# A minibinder against a Roadblock/LAMTOR2 protein

Let's begin with a methionine. It sat midway along a strand of our target, a Roadblock/LAMTOR2 domain-containing protein from Deinococcales, where an 89-residue minibinder paired a strand of its own and laid a helix alongside. Every structure and binding effect you'll meet here was computed, and none was measured.

The target: MDVRDILKDVAQIKGITAAAVVSLEGFVIESTSNGDAAVDLDFLGGVASSSATSAQSLIDAFGKGKMNHMMIEFDEGPVLMSTLGDFMLLTTLESAQDLGRVRFQLKKFLPQLSSALQA

The starting binder, our initial lead: EEIEVRRGGFVLELRASPDISEEAAERAIELAVVVLRAFPGARRIRIYPDTSDGEWIVLRIRYDDERDRYDVDVFEEDDADVEAALRRR

Predicted starting complex, target first:
Amino acid sequence: MDVRDILKDVAQIKGITAAAVVSLEGFVIESTSNGDAAVDLDFLGGVASSSATSAQSLIDAFGKGKMNHMMIEFDEGPVLMSTLGDFMLLTTLESAQDLGRVRFQLKKFLPQLSSALQA
Amino acid sequence: EEIEVRRGGFVLELRASPDISEEAAERAIELAVVVLRAFPGARRIRIYPDTSDGEWIVLRIRYDDERDRYDVDVFEEDDADVEAALRRR
């Protein structure tokens, strides 16, 4: 499956409103959404890049490993950022209450995305 | 434990658990500024390391309009803490 096909499957997870793969520099590689996006995905890509760098520095100060996920909760609903090697998966959620289930359901898609991005 | 910081055009009061290092507090301030610059309404940031210890780092953010500053709490959390919080609701 290519990246676009996998992202369509990710967006079908209940509670996800949009999904994008971004580079560590913040550029959107592929994206999909279920209707009108509340947040510009190009803007989110830039935020993901800068916030992930800061989050990793904080993890390093705690003496922990690498960032796996980061969630930002704000008025328009949460954004979840998930590490994919040299990329990140951004997902926008309907509610922070979906976070645990979404993180669980993403487990099977992240390896698929990583493999497709390296091909 | 409670530190007033002026950074990036924001006034923050950082409150960290006693075991949080000075470096971790500084990195938390930097992350809060990055996020608030993009999302002034941010309320919570959760960071999940790839470790298997089942803990994550939390920044809880609240704007205090009476004092015109952001209260930022920094702490670690795990599944047991979340379960206990749900029981209190």

## The strand ends and the binder's helix

Here's my read on I20T/R43G: probably no real difference in predicted affinity. Binder residue 20 lost its contact with target Phe62. Glycine at 43 gave up salt bridges to target Glu73 and Asp75 but kept the backbone hydrogen bond to Glu73, which may have mattered more. The starting binder remained the current lead.

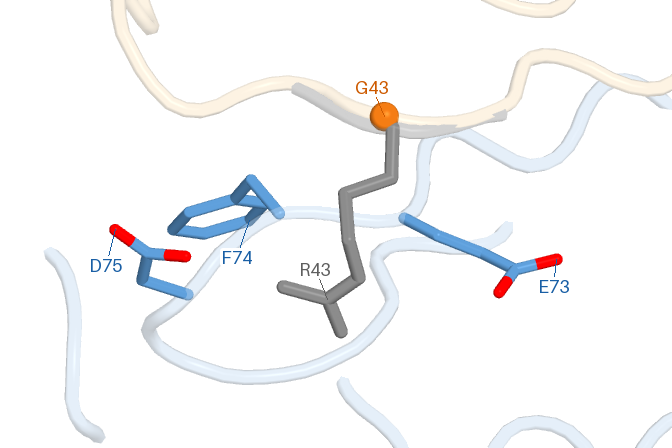
R43G beside target Glu73, Phe74 and Asp75, with the old side chain gray, the new one orange and target residues blue. Throughout, dashed lines are the polar contacts of just the one model drawn; some don't hold up in repeat predictions, and the text doesn't count them.

When D50E/L59Q was applied, modelled binding stayed flat. Binder Glu50 still paired backbones with target Lys66, though a further hydrogen bond to that backbone disappeared. Binder residue 59 only grazed target Leu58, before and after. Neither edit was kept.

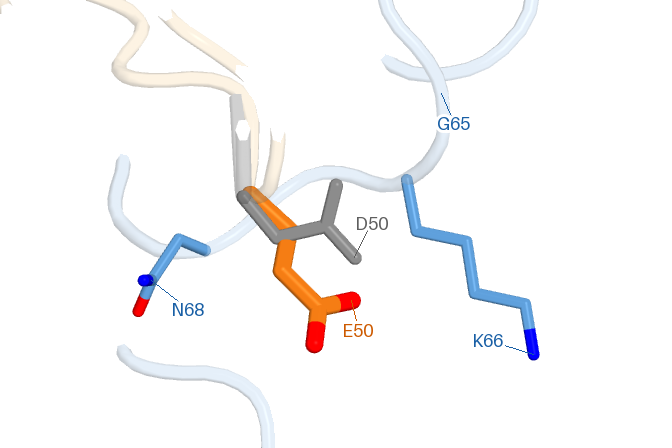
D50E beside target Gly65, Lys66 and Asn68.

Given L31M/E76A, the binder was predicted to bind worse, and the pair was dropped. In its helix, Met31 reached target Met70, our opening methionine, but left target Ser51. Binder Ala76 still touched target Phe62 but could not form glutamate's salt bridge to target Lys64. Either edit could have been responsible.

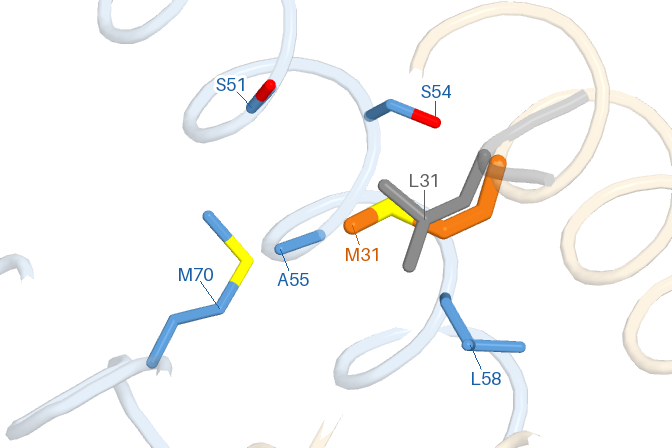
L31M among target Ser51, Ser54, Ala55, Leu58 and Met70.

My read on D50N/E76D: probably no change in computed affinity, so the current lead stood. Binder Asn50 preserved aspartate's contacts with target Lys66, suggesting the charge was dispensable. The shorter binder Asp76 lost both target Phe62 and Lys64. That salt bridge alone therefore seemed unlikely to explain the previous setback.

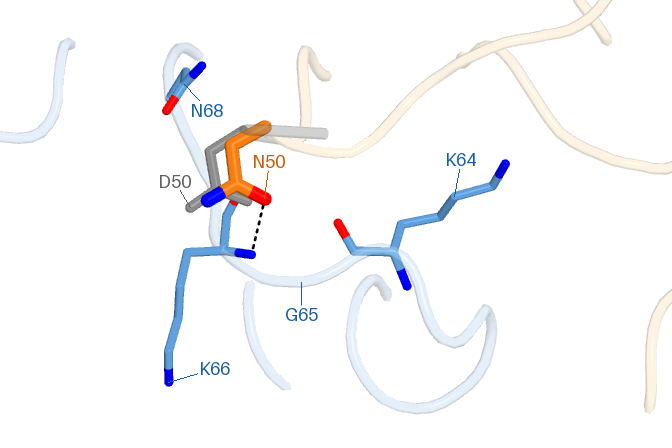
D50N beside target Lys64, Gly65, Lys66 and Asn68.

## Along the paired strands

With R46Y/T51S applied, predicted binding went up. Binder Tyr46 retained the backbone pairing with target Met71 and also lay against target Glu73. Binder Thr51 had only brushed target Lys64 and Gly65, whereas serine hydrogen-bonded to their backbones. A flat ring may have covered the strand better, or a smaller residue may have let the loops meet. Both edits were carried forward in the current lead.

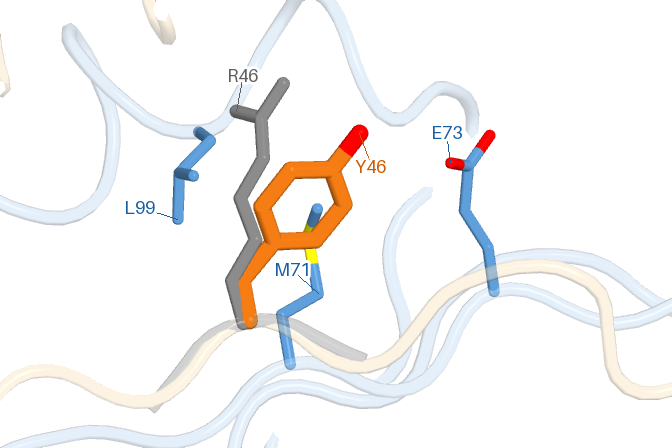
R46Y beside target Met71, Glu73 and Leu99.

Given A38Y/R43F, the binder was expected to bind no differently. Its Tyr38 kept alanine's contact with target Val47, reached target Phe43 and hydrogen-bonded to target Ser50. The binder's own Phe43 held the backbone pairing with target Glu73 but lost the salt bridge to target Asp75. Gains and losses may have cancelled, and neither edit stayed.

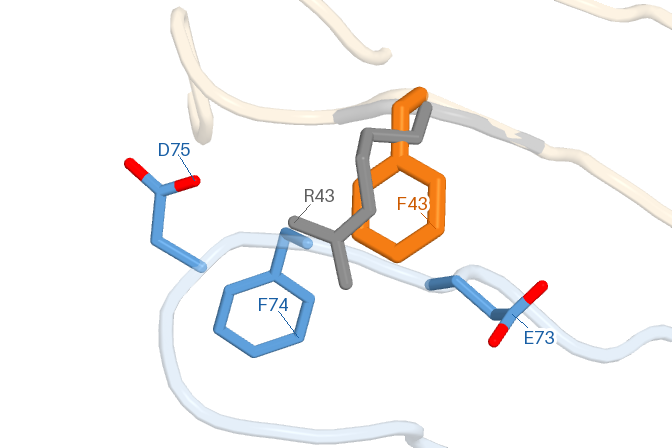
R43F beside target Glu73, Phe74 and Asp75.

Here's my read on I45W/D79Q: probably a large loss in predicted affinity. Binder Trp45 touched target Met70 and Ile72, just as isoleucine had, so its bulk found no new partner and may have crowded the interface. Neutral Gln79 in the binder lost the salt bridge to target Arg103. The effects could not be separated, and both edits were discarded.

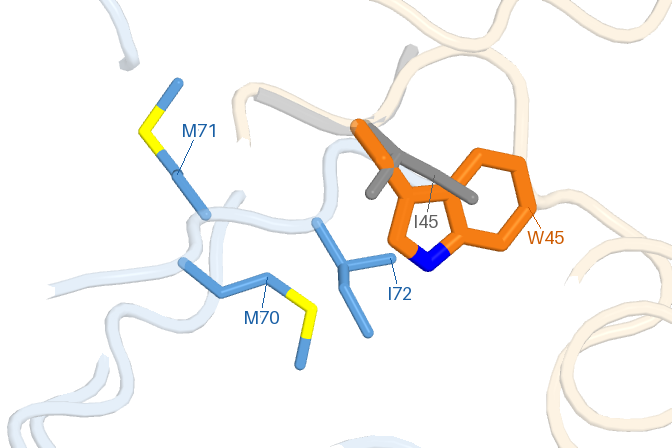
I45W against target Met70, Met71 and Ile72.

Applying E23L/A42I left modelled binding level. Binder residue 23 rested on target Ala61 either way, and residue 42, though larger now, still only skimmed target Ile72, Glu73 and Phe74. Apparently the added hydrophobic surface found little to cover. The current lead was unchanged.

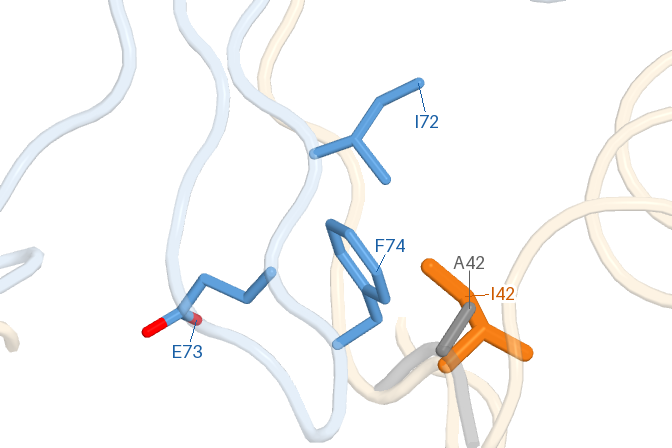
A42I near target Ile72, Glu73 and Phe74.

Once given I47Y/D79Y, the binder was predicted to hold the target less well. Its Ile47 had lain against target Ile59 and Met70. Tyrosine kept Met70 but left Ile59, reaching target Ile72 and hydrogen-bonding to target Ser51, perhaps a poor trade in a largely nonpolar spot. Binder Tyr79 also gave up the salt bridge to target Arg103, so the cause was ambiguous. Neither edit was retained.

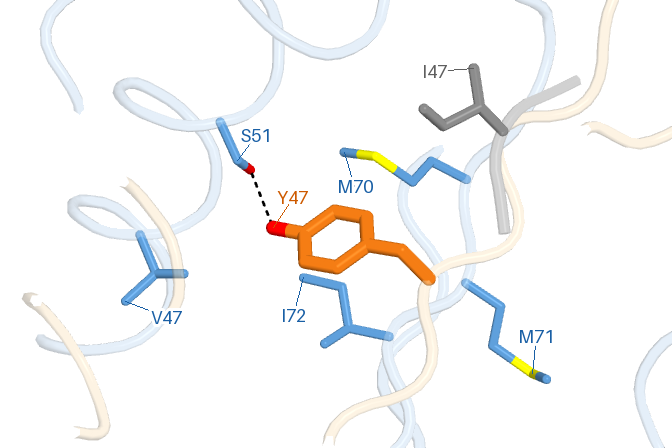
I47Y among target Val47, Ser51, Met70 and Ile72, with the old binder laid onto the new pose.

## The flanking loops and nearby strand positions

My read on S21F/P40R: probably a gain in computed affinity. Binder Ser21 had grazed target Ala61, and phenylalanine made no lasting contact. Binder Pro40 had lacked a stable partner, but arginine formed a backbone hydrogen bond with target Asp75. Proline has no amide hydrogen and restricts the backbone, so replacing it plausibly extended the pairing, although that edit was never tried alone. Both edits joined the current lead.

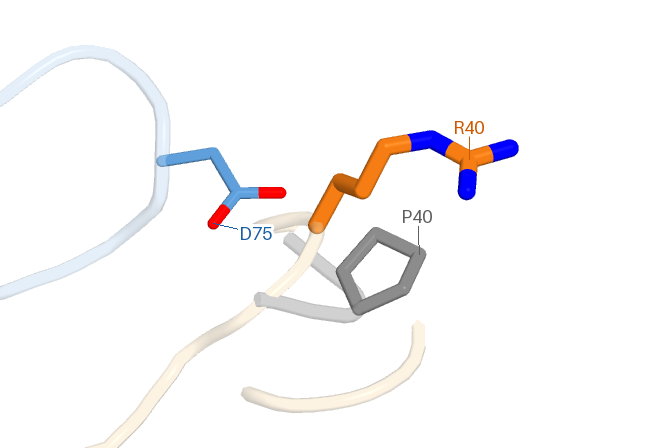
P40R beside target Asp75.

When P49F/D79E was applied, predicted binding went down. Binder Pro49 had touched target Ile59 and Lys64. Phenylalanine left Lys64 and spread across target Ala55, Leu58, Ile59, Met67 and Met70. The binder shifted, and its helix lost contacts with target Val47 and Ile72, perhaps to make room for the ring. Binder Glu79 preserved the salt bridge to target Arg103. The variant was set aside.

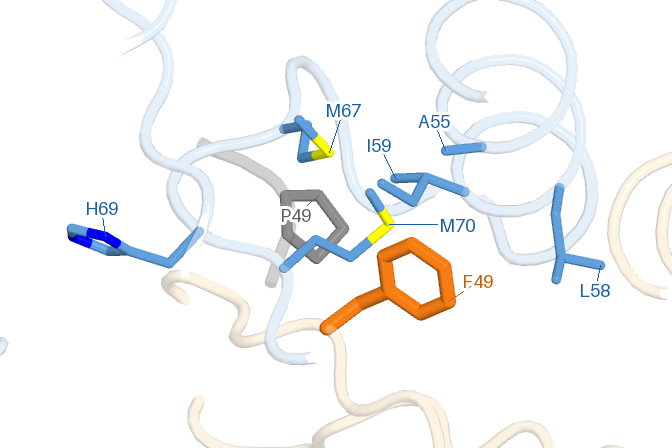
P49F among target Ala55, Leu58, Ile59, Met67 and Met70, with the old binder laid onto the new pose.

Given Y48W/D79E, the binder was expected to bind much as before, and the current lead stayed. Its Trp48 kept tyrosine's backbone pairing with target Asn68 and His69 and added packing that included target Met71, Leu80 and Leu99, to no evident benefit. Binder Glu79 again paired with target Arg103. Its tolerance here pointed to Phe49 as the likelier trouble in the previous variant.

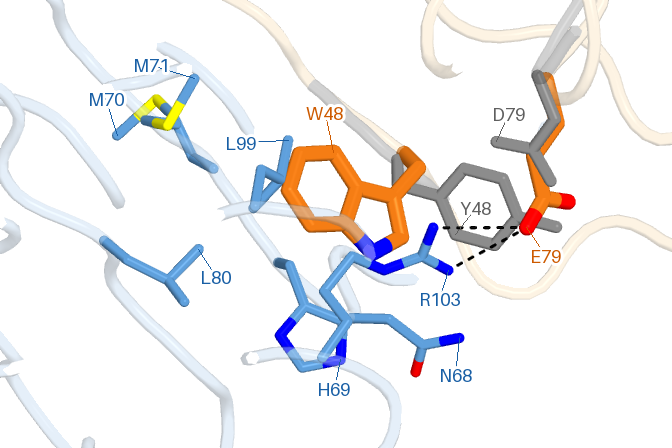
The Y48W/D79E variant near target Asn68, His69, Met71, Leu80, Leu99 and Arg103.

Here's my read on Y48W/D50S: probably no real difference in modelled affinity. Binder Trp48 held the same backbone pairing, this time leaning only on target His69 and Arg103. Binder Ser50 reproduced aspartate's contacts with target Lys66. Both positions seemed to work mainly through backbone bonds, and neither edit was adopted.

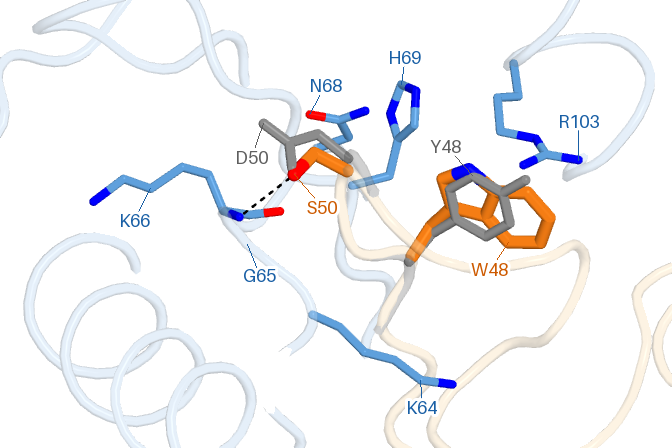
The Y48W/D50S variant near target Lys66, Asn68, His69 and Arg103.

With F39L/D50S applied, predicted binding held steady. Binder Leu39 lost phenylalanine's contact with target Leu44 but still covered target Val47, Ile72 and Phe74, so a smaller hydrophobic side chain appeared sufficient. Binder Ser50 again held target Lys66. Nothing was carried forward.

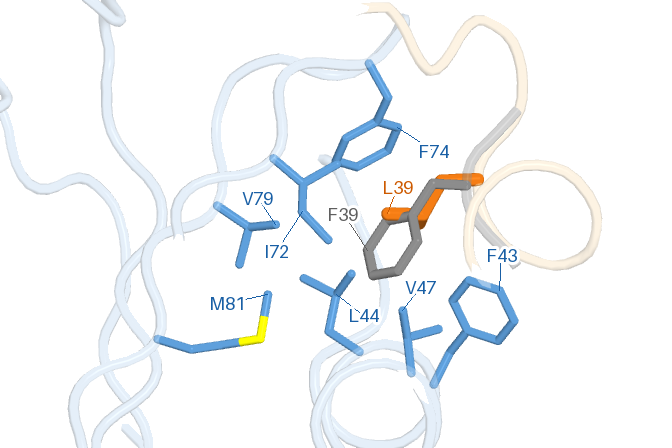
F39L among target Leu44, Val47, Ile72 and Phe74.

Given E30D/R44A, the binder was predicted to bind about equally well. Its residue 30 remained at the fringe of target Ser54. Its Ala44 kept both the backbone bond and the packing with target Glu73, suggesting that arginine's long, charged side chain had added little. The current lead stood.

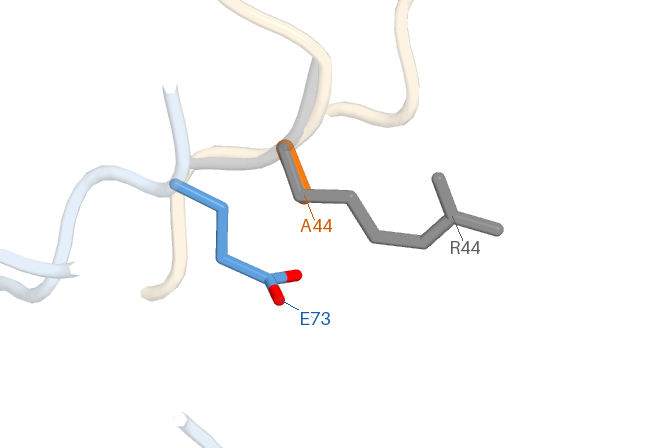
R44A beside target Glu73.

My read on F39Y/S51Y: probably a loss in predicted affinity. Binder Tyr39 left target Leu44, Val47 and Ile72 and hydrogen-bonded to target Glu76, as though its hydroxyl had drawn the ring out of the nonpolar patch. The backbone bond from binder Arg40 to target Asp75 vanished too. Binder Tyr51 kept its backbone pairing with target Lys64 but lost serine's additional hydrogen bond there. Either edit might have hurt, and both were dropped.

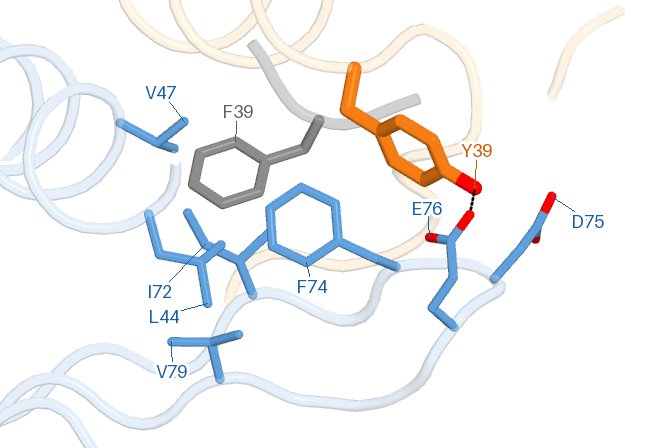
F39Y with target Leu44, Val47, Ile72, Phe74, Asp75 and Glu76.

## The whole interface

The best design overall carried R46Y/T51S and S21F/P40R. It was predicted to bind better than the starting binder, with a confidently modelled interface.

Its sequence: EEIEVRRGGFVLELRASPDIFEEAAERAIELAVVVLRAFRGARRIYIYPDSSDGEWIVLRIRYDDERDRYDVDVFEEDDADVEAALRRR

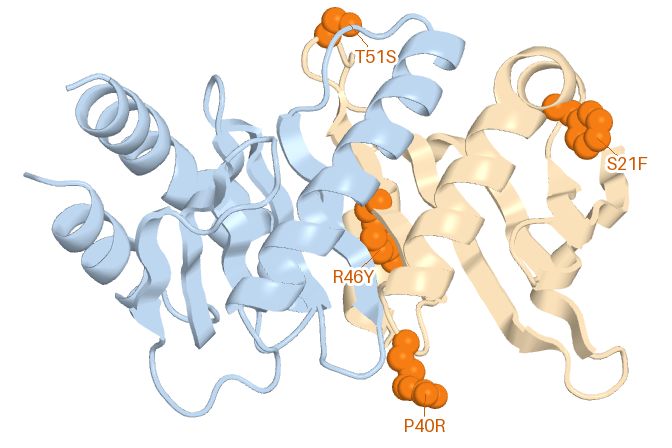
The final complex, with the target pale blue, the binder pale orange and side chains that differ from the start as orange spheres.

So what did this target want? The predictions favored backbone pairing from binder position 40 to 51, along the target from Asp75 back to Lys64. Binder positions 43, 44, 48 and 50 accepted other side chains while that pairing held. The gains came with Tyr46 plus Ser51, and with Arg40 plus Phe21, always as pairs.

Beside the pairing, the predictions favored moderately sized nonpolar binder residues: isoleucines at 45 and 47 against target Met70, proline at 49 by target Ile59, leucine at 31 on the target's helix, and phenylalanine or leucine at 39 over target Val47, Ile72 and Phe74. An acidic residue at binder position 79, facing target Arg103, also looked worth keeping.

They disfavored variants with large aromatic rings at binder positions 45, 47 or 49, tyrosines at both 39 and 51, or Met31 together with Ala76. Those edits all came in company, so treat each warning as an inference. Touching more of this target did not, by itself, improve predicted binding.